Scientist: The target is the divalent-cation tolerance protein CutA, from Pseudomonadota: MSTDYCVIYCTCPNQETAENLSALLLEKRLVACLNIVPNLSSHYIWQGKITKGEELLLVMKTKTSKLTQVEGLILEVHPYEFPEFIAMPIIYGNRQYLDWVNEVVD

The starting antibody Fv, numbered sequentially along each chain, is: VH: EVQLQQSGAEIVRSGASVKLSCAASGFTSTSIFIHWVKQRPEQGLEWIGWIHLYNGYTAYAPKFQGKATMTADTSSNTAYLQLSRLTSEDTAVYFCNGYIKRDGQPPLNYWGQGTTLTVSS VL: DVLMTQTPLSLPVSLGDQASISCRSSQSLLRPDGITQLEWYLQKPGQSPKLLIYKVSNRYSGVPDRFSGSGSGTDFTLKISRVEAEDLGVYYCFQKQVNQYTFGGGTKLEIK

This is the structural model for those sequences.
Amino acid sequence: MSTDYCVIYCTCPNQETAENLSALLLEKRLVACLNIVPNLSSHYIWQGKITKGEELLLVMKTKTSKLTQVEGLILEVHPYEFPEFIAMPIIYGNRQYLDWVNEVVD
Amino acid sequence: EVQLQQSGAEIVRSGASVKLSCAASGFTSTSIFIHWVKQRPEQGLEWIGWIHLYNGYTAYAPKFQGKATMTADTSSNTAYLQLSRLTSEDTAVYFCNGYIKRDGQPPLNYWGQGTTLTVSS
Amino acid sequence: DVLMTQTPLSLPVSLGDQASISCRSSQSLLRPDGITQLEWYLQKPGQSPKLLIYKVSNRYSGVPDRFSGSGSGTDFTLKISRVEAEDLGVYYCFQKQVNQYTFGGGTKLEIK
């Protein structure tokens, strides 16, 4: 069971990228809100090696119908060639909050 | 080395549709944006939009929404530009441009040779 | 829509002269992250455009150092310190705000 809404995770290399993406996504009404979560210690496998980095996390809330437009903007603007972009369905949210998301997202 | 090969010149009647192609080769990245650019005779350049070659996401300039449709075929690494309800204002050269951003490096920027479209009455 | 105004429309020069081309946007191109996506292209007759400068002032690979870009906000300039025959053609500025990409009208660099 899920709603027509989703949470999207996208990592950023620095505060400036996070702020720029946040401003653009909100200005275009592609997301209702987002959180910039600082101070990630990212650990991943890259070219066969365990690699570490410092990043920030964008946590976005929007309609599932906007996923392709959100990803398109991020791919266009994000400095990474292959930015992390994953979406999870919102299985439940309070009605007033989800109604607000619907009203704000264009 | 990266190459963008565009389809050949087209002469098409007013009111019809046409589909132009841009085949990309010689690249190592799968994150390639193909931009389409229009140039009317003796005039400047106009940006039509971009398509991401492998996931098919698009963005269009407002002037070309409803006129242009961009698609991609990942099996052949080919982007397509379809133009509908052609008029004499669609007579132009259409370029494709491959753009790849890279971490800490200059962008990769490659152009196709252009396709001449002539719309006859 | 972001309007890009180039001046002059035509710039006649003698070989070896310095050339200066202006591009003005109808709104600031400065992003919150401090980046300005402003490019310069050269199109020679019968050819596709060729990237010269990206992000206002960075020369693309293979572009001679006689080309330089500068500017901020709404006002941008391309300079050619010593014009050579291979530099003749039409120059375009190009701004890349999301979903609002626009070219300037072009400046023809030609021999007097």

Every structure and binding outcome here is a prediction; none is measured.

The first round is light-chain Tyr101→Ser. The tyrosine lies against target Glu76 and hydrogen-bonds to it. Any predicted binding penalty?

Colleague: Yes, a penalty, and no reliable pose emerges. Serine is probably too short to replace those contacts.

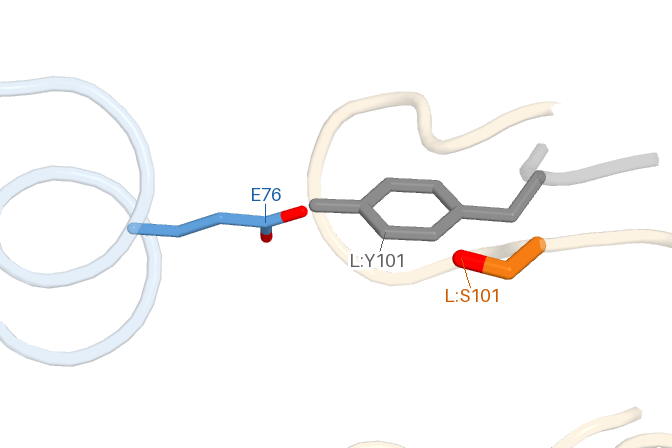
Light-chain Tyr101→Ser beside Glu76, with the old side chain gray, the new one orange and target residues blue. The close-ups each come from a single predicted structure, whose polar contacts are dashed; the discussion ignores those that don't recur across predictions.

Scientist: Do heavy-chain Tyr57→Arg and Asp103→Thr make a weaker binder in the predictions? Tyr57 covers target Thr68, Glu71, Gly72 and Leu75, hydrogen-bonding to Glu71; Asp103 grazes Pro79 and Tyr80.

Colleague: Yes, a weaker predicted binder. Its placement is uncertain, and neither substitution can be blamed individually.

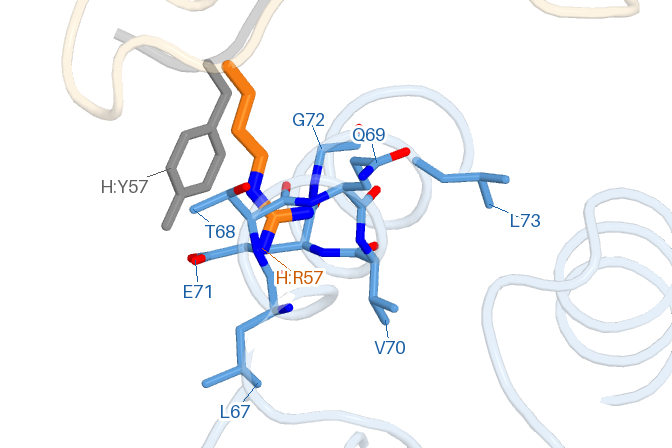
Heavy-chain Tyr57→Arg, laid onto the earlier pose, near target Thr68, Glu71 and Gly72.

Scientist: I'm considering ordering heavy-chain Tyr57→Asn alone, replacing that same ring in CDR-H2. Better or worse than the incumbent?

Colleague: Better; predicted binding improves, making this the incumbent. Asn57 hydrogen-bonds to the backbone of target Thr68 and rests against Gly72. A compact side chain that still reaches this helix may fit more comfortably.

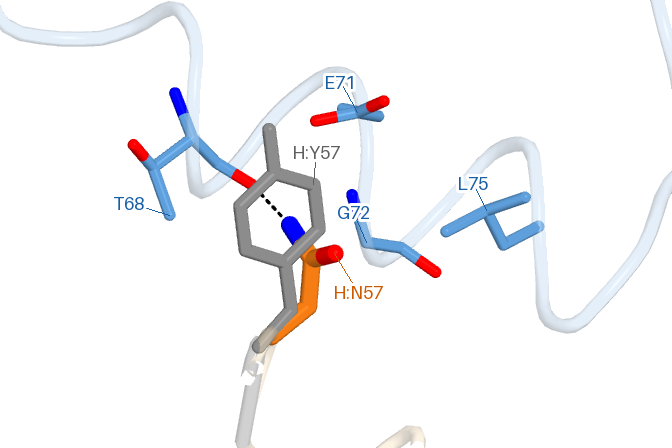
Heavy-chain Tyr57→Asn with target Thr68, Glu71, Gly72 and Leu75.

Scientist: Next are heavy-chain Lys101→Tyr and Asp103→Glu, in CDR-H3. Lys101 hydrogen-bonds to the target backbone at Leu75, His78 and Tyr80. Asp103 now nestles against Glu81, with backbone hydrogen bonds despite their like charges. Any penalty?

Colleague: A large predicted penalty, with no dependable pose. Lysine's amine suits the backbone carbonyls at a helix end, so losing it may hurt, though the glutamate could too.

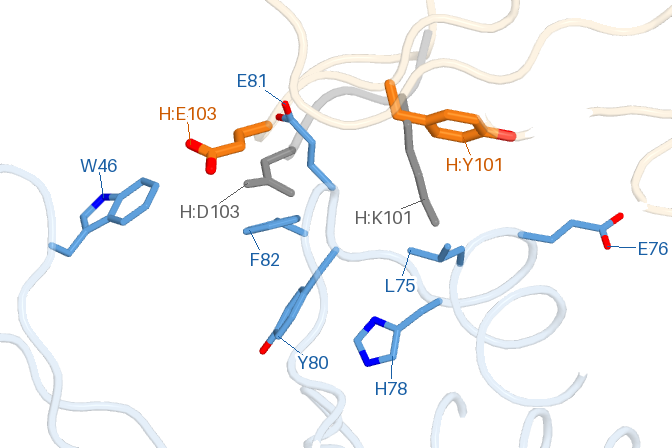
Heavy-chain Lys101→Tyr and Asp103→Glu, laid onto the earlier pose, near target Leu75, His78, Tyr80 and Glu81.

Scientist: Would heavy-chain Asp103→Asn alone, removing that charge beside target Glu81, weaken binding?

Colleague: Yes, it is predicted to be weaker, and its pose is unresolved. Relieving repulsion sounds helpful, so the contacts don't explain this. Perhaps aspartate supports the loop's shape.

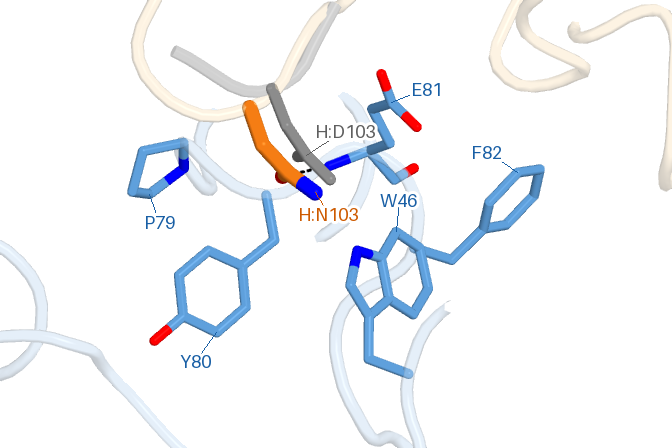
Heavy-chain Asp103→Asn near target Pro79, Tyr80 and Glu81.

Scientist: Suppose I order heavy-chain Ser31→Arg with light-chain Val98→Asp. Ser31 hydrogen-bonds to target Glu81's backbone. Val98 sits among Leu24, Lys28, Leu73 and Glu76, its backbone bonding to Lys28. Better or worse?

Colleague: Much worse; predicted binding drops and no trustworthy pose remains. Arginine may crowd a close contact, or aspartate may be ill suited among leucines and beside Glu76.

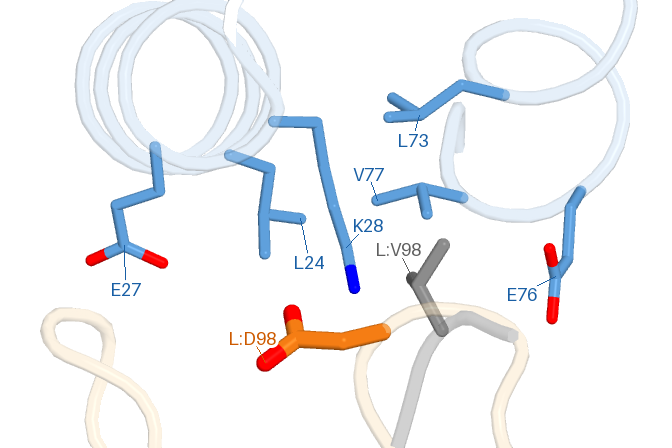
Light-chain Val98→Asp, laid onto the earlier pose, among target Leu24, Lys28, Leu73 and Glu76.

Scientist: Any penalty from light-chain Pro32→Ile with Asn99→Gly? Pro32 touches target Asn20, while Asn99 only brushes Lys28.

Colleague: None; it's a predicted bonus, and both enter the incumbent. Ile32 contacts target Glu19 as well as Asn20, and Gly99 skims Glu76, although light-chain Asp33 loses a hydrogen bond to Asn20. Isoleucine's wider coverage may help, but the credit can't be divided.

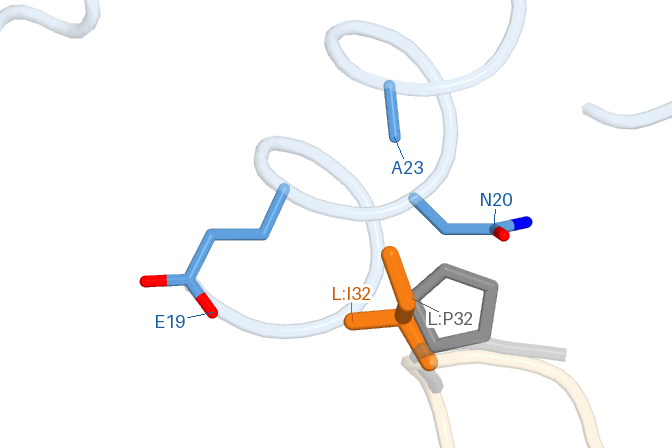
Light-chain Pro32→Ile with target Glu19, Asn20 and Ala23.

Scientist: I wonder whether light-chain Asp33→Thr with Tyr101→Val makes a weaker binder. Asp33 meets target Glu16 and Asn20, and Tyr101 still holds Glu76.

Colleague: Far weaker, by prediction, with no settled pose. Losing the tyrosine fits the first round, though Thr33 may contribute.

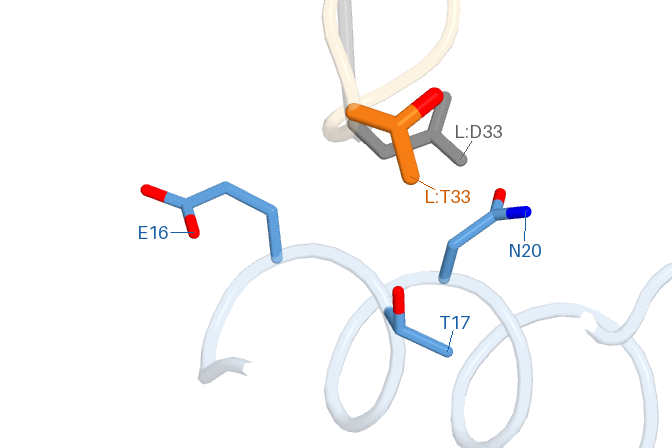
Light-chain Asp33→Thr, laid onto the earlier pose, near target Glu16, Thr17 and Asn20.

Scientist: Should I order heavy-chain Asn57→Pro with light-chain Gln37→Glu? Asn57 bonds to target Thr68's backbone and touches Gly72 and Leu75; Gln37 makes no lasting target contact.

Colleague: Predicted binding improves, so the incumbent takes both. Pro57 fits against target Thr68, Glu71, Gly72 and Leu75, and heavy-chain Asn55 gains a hydrogen bond to Glu71. Proline's rigid ring plausibly suits the flat spot at Gly72. Glu37 has no steady contact either, but an indirect contribution remains possible.

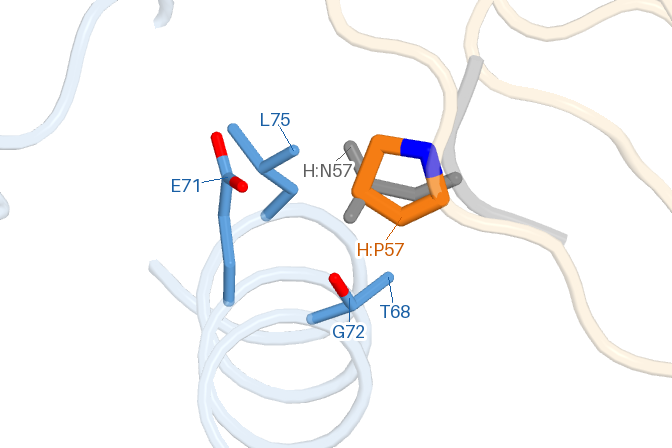
Heavy-chain Asn57→Pro with target Thr68, Glu71, Gly72 and Leu75.

Scientist: Any penalty from heavy-chain Lys101→Gly with Asp103→Ile? Lys101 bonds to the target backbone at Leu75 and His78, and both residues lean on Glu81.

Colleague: Yes, a large one is predicted, and the pose shifts. Gly101 just grazes target Pro79, while Ile103 rests on it. Light-chain Ile32 slides from Asn20 toward Ala23 and Glu27, and heavy-chain Asn55 loses its Glu71 bond. The original pair's hydrogen bonds probably keep the antibody in register.

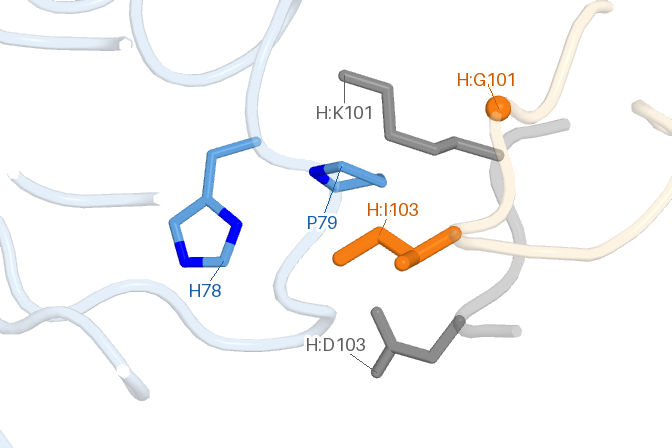
Heavy-chain Lys101→Gly and Asp103→Ile near target His78 and Pro79, with the old binder laid onto the new pose.

Scientist: Is the binder weaker with heavy-chain Pro57→Ser and light-chain Arg31→Tyr? Pro57 spans that patch around target Gly72; Arg31 lightly touches Asn20 and Val77.

Colleague: Much weaker, the predictions say. Ser57 retains only target Thr68, Tyr31 brushes Asn20, and heavy-chain Asp103 loses a backbone hydrogen bond to Glu81. Reduced helix coverage is a likely cause, though not an isolated one.

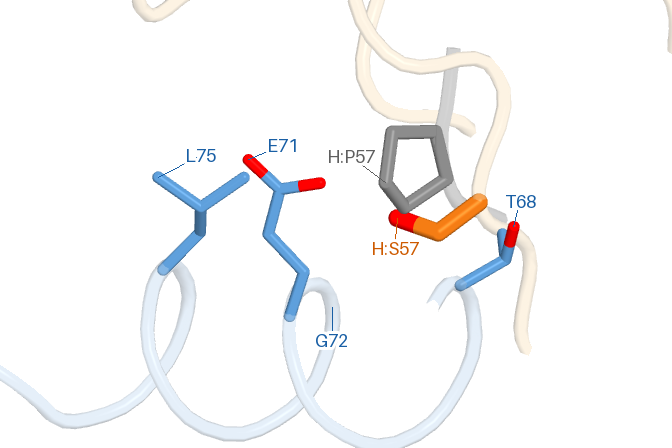
Heavy-chain Pro57→Ser with target Thr68, Glu71, Gly72 and Leu75.

Scientist: What about ordering light-chain Arg31→Ile with Tyr101→Ile, replacing that glancing arginine and target Glu76's partner? Better or worse?

Colleague: Far worse in predicted binding. Ile31's backbone bonds to target Asn20, and light-chain Leu30 and Asp33 gain contacts, though Asp33 nears the like-charged Glu16. Ile101 scarcely reaches Glu76, and heavy-chain Lys101 and Asp103 loosen on Glu81. The gains apparently cannot offset those losses.

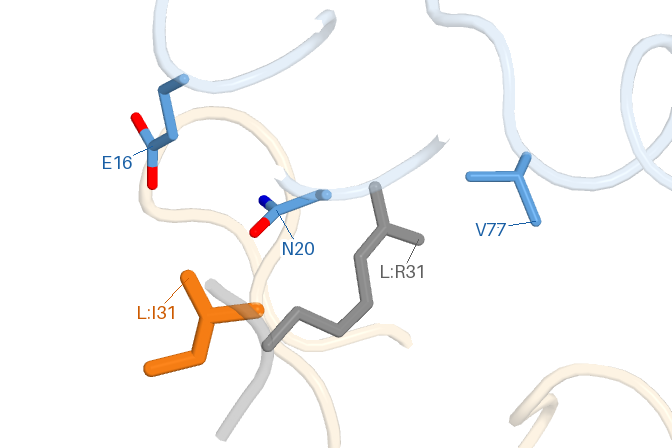
Light-chain Arg31→Ile with target Glu16, Asn20 and Val77.

Scientist: Any penalty from heavy-chain Pro57→Gly alone, removing the ring from target Thr68, Glu71, Gly72 and Leu75?

Colleague: A large predicted penalty. Gly57 makes only slight contact with Thr68, and heavy-chain Ser31 and Asp103 lose hydrogen bonds to target Glu81. Smallness alone seems insufficient: this position probably needs to fill the space and steady the loop.

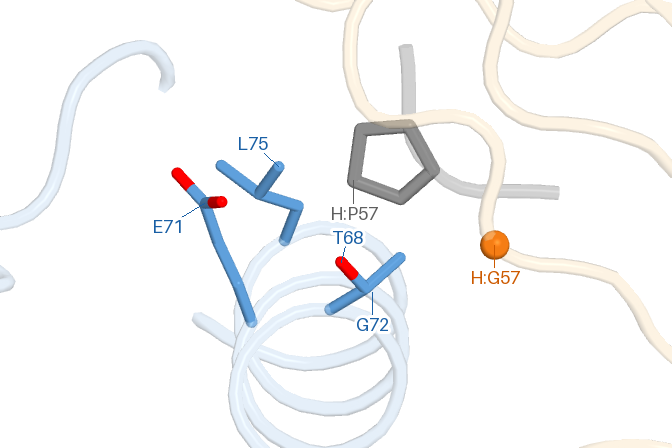
Heavy-chain Pro57→Gly with target Thr68, Glu71, Gly72 and Leu75.

Scientist: Would light-chain Ile32→Glu with Asp33→Glu weaken the binder? Both touch target Asn20, with Ile32 also on Glu19 and Asp33 on Glu16.

Colleague: Yes, predicted binding is weaker. Glu33 hydrogen-bonds to target Asn20, but Glu32 merely skims Ala23, and heavy-chain Asp103 loses a backbone bond to Glu81. Extra negative charge may sit poorly near Glu16 and Glu19.

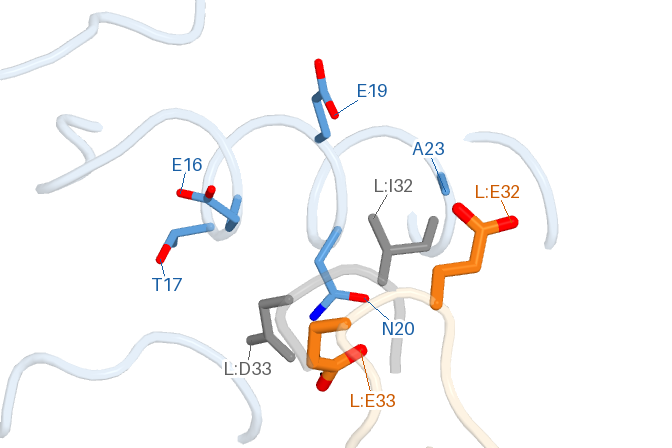
Light-chain Ile32→Glu and Asp33→Glu near target Glu16, Glu19, Asn20 and Ala23.

Scientist: I could order heavy-chain Asn55→Ser with light-chain Arg31→Glu. Asn55 bonds to target Glu71 and touches Leu75; Arg31 grazes Asn20 and Val77. Better or worse?

Colleague: Worse; predicted binding drops. Ser55 hardly reaches Glu71 or Leu75, Glu31 just brushes Asn20, and heavy-chain Asp103 again loses a backbone bond to Glu81. Either the shorter side chain or the charge reversal could be responsible.

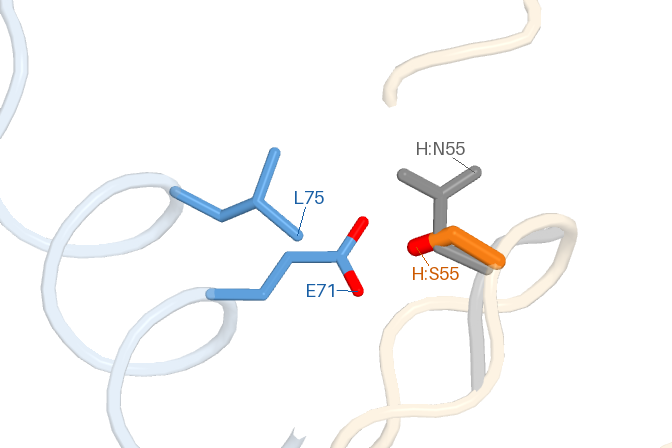
Heavy-chain Asn55→Ser with target Glu71 and Leu75.

Scientist: Which design comes out best overall?

Colleague: The one carrying heavy-chain Tyr57→Pro and light-chain Pro32→Ile, Gln37→Glu and Asn99→Gly. It is predicted to bind far better than the start, with a confidently modelled interface: VH: EVQLQQSGAEIVRSGASVKLSCAASGFTSTSIFIHWVKQRPEQGLEWIGWIHLYNGPTAYAPKFQGKATMTADTSSNTAYLQLSRLTSEDTAVYFCNGYIKRDGQPPLNYWGQGTTLTVSS VL: DVLMTQTPLSLPVSLGDQASISCRSSQSLLRIDGITELEWYLQKPGQSPKLLIYKVSNRYSGVPDRFSGSGSGTDFTLKISRVEAEDLGVYYCFQKQVGQYTFGGGTKLEIK

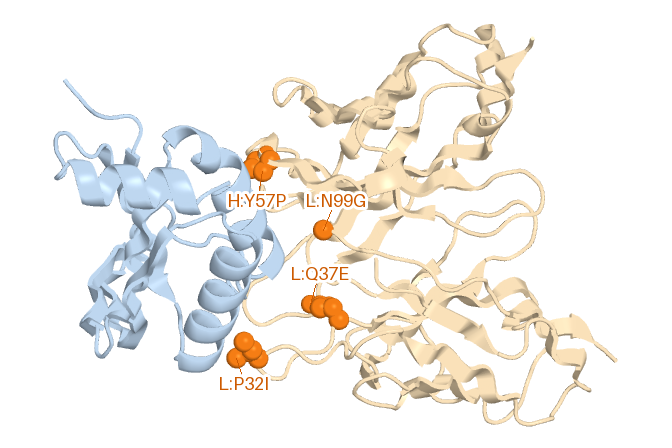
The final complex, with the target pale blue, the binder pale orange and side chains that differ from the start as orange spheres.

Scientist: So what does this target want from a binder?

Colleague: The predictions favor close coverage of the target helix from Thr68 to Glu76, with compact proline at heavy-chain 57 and the hydrogen-bonding amide of Asn55. Heavy-chain Phe33, Trp50 and His52 add rings there, though none is varied. Target Glu76 favors a long aromatic donor, light-chain Tyr101, with nonpolar Val98 nearby.

Around target His78 to Glu81, they favor keeping heavy-chain Lys101's amine, Asp103's carboxylate and small, polar Ser31. Near target Glu19 and Asn20, light-chain Ile32 is favored, although its evidence, like that for several of these positions, comes from paired substitutions.

They argue against shortening light-chain Tyr101, stripping heavy-chain 57 to glycine, adding acids to CDR-L1, or neutralizing heavy-chain Asp103 just because a like charge lies nearby.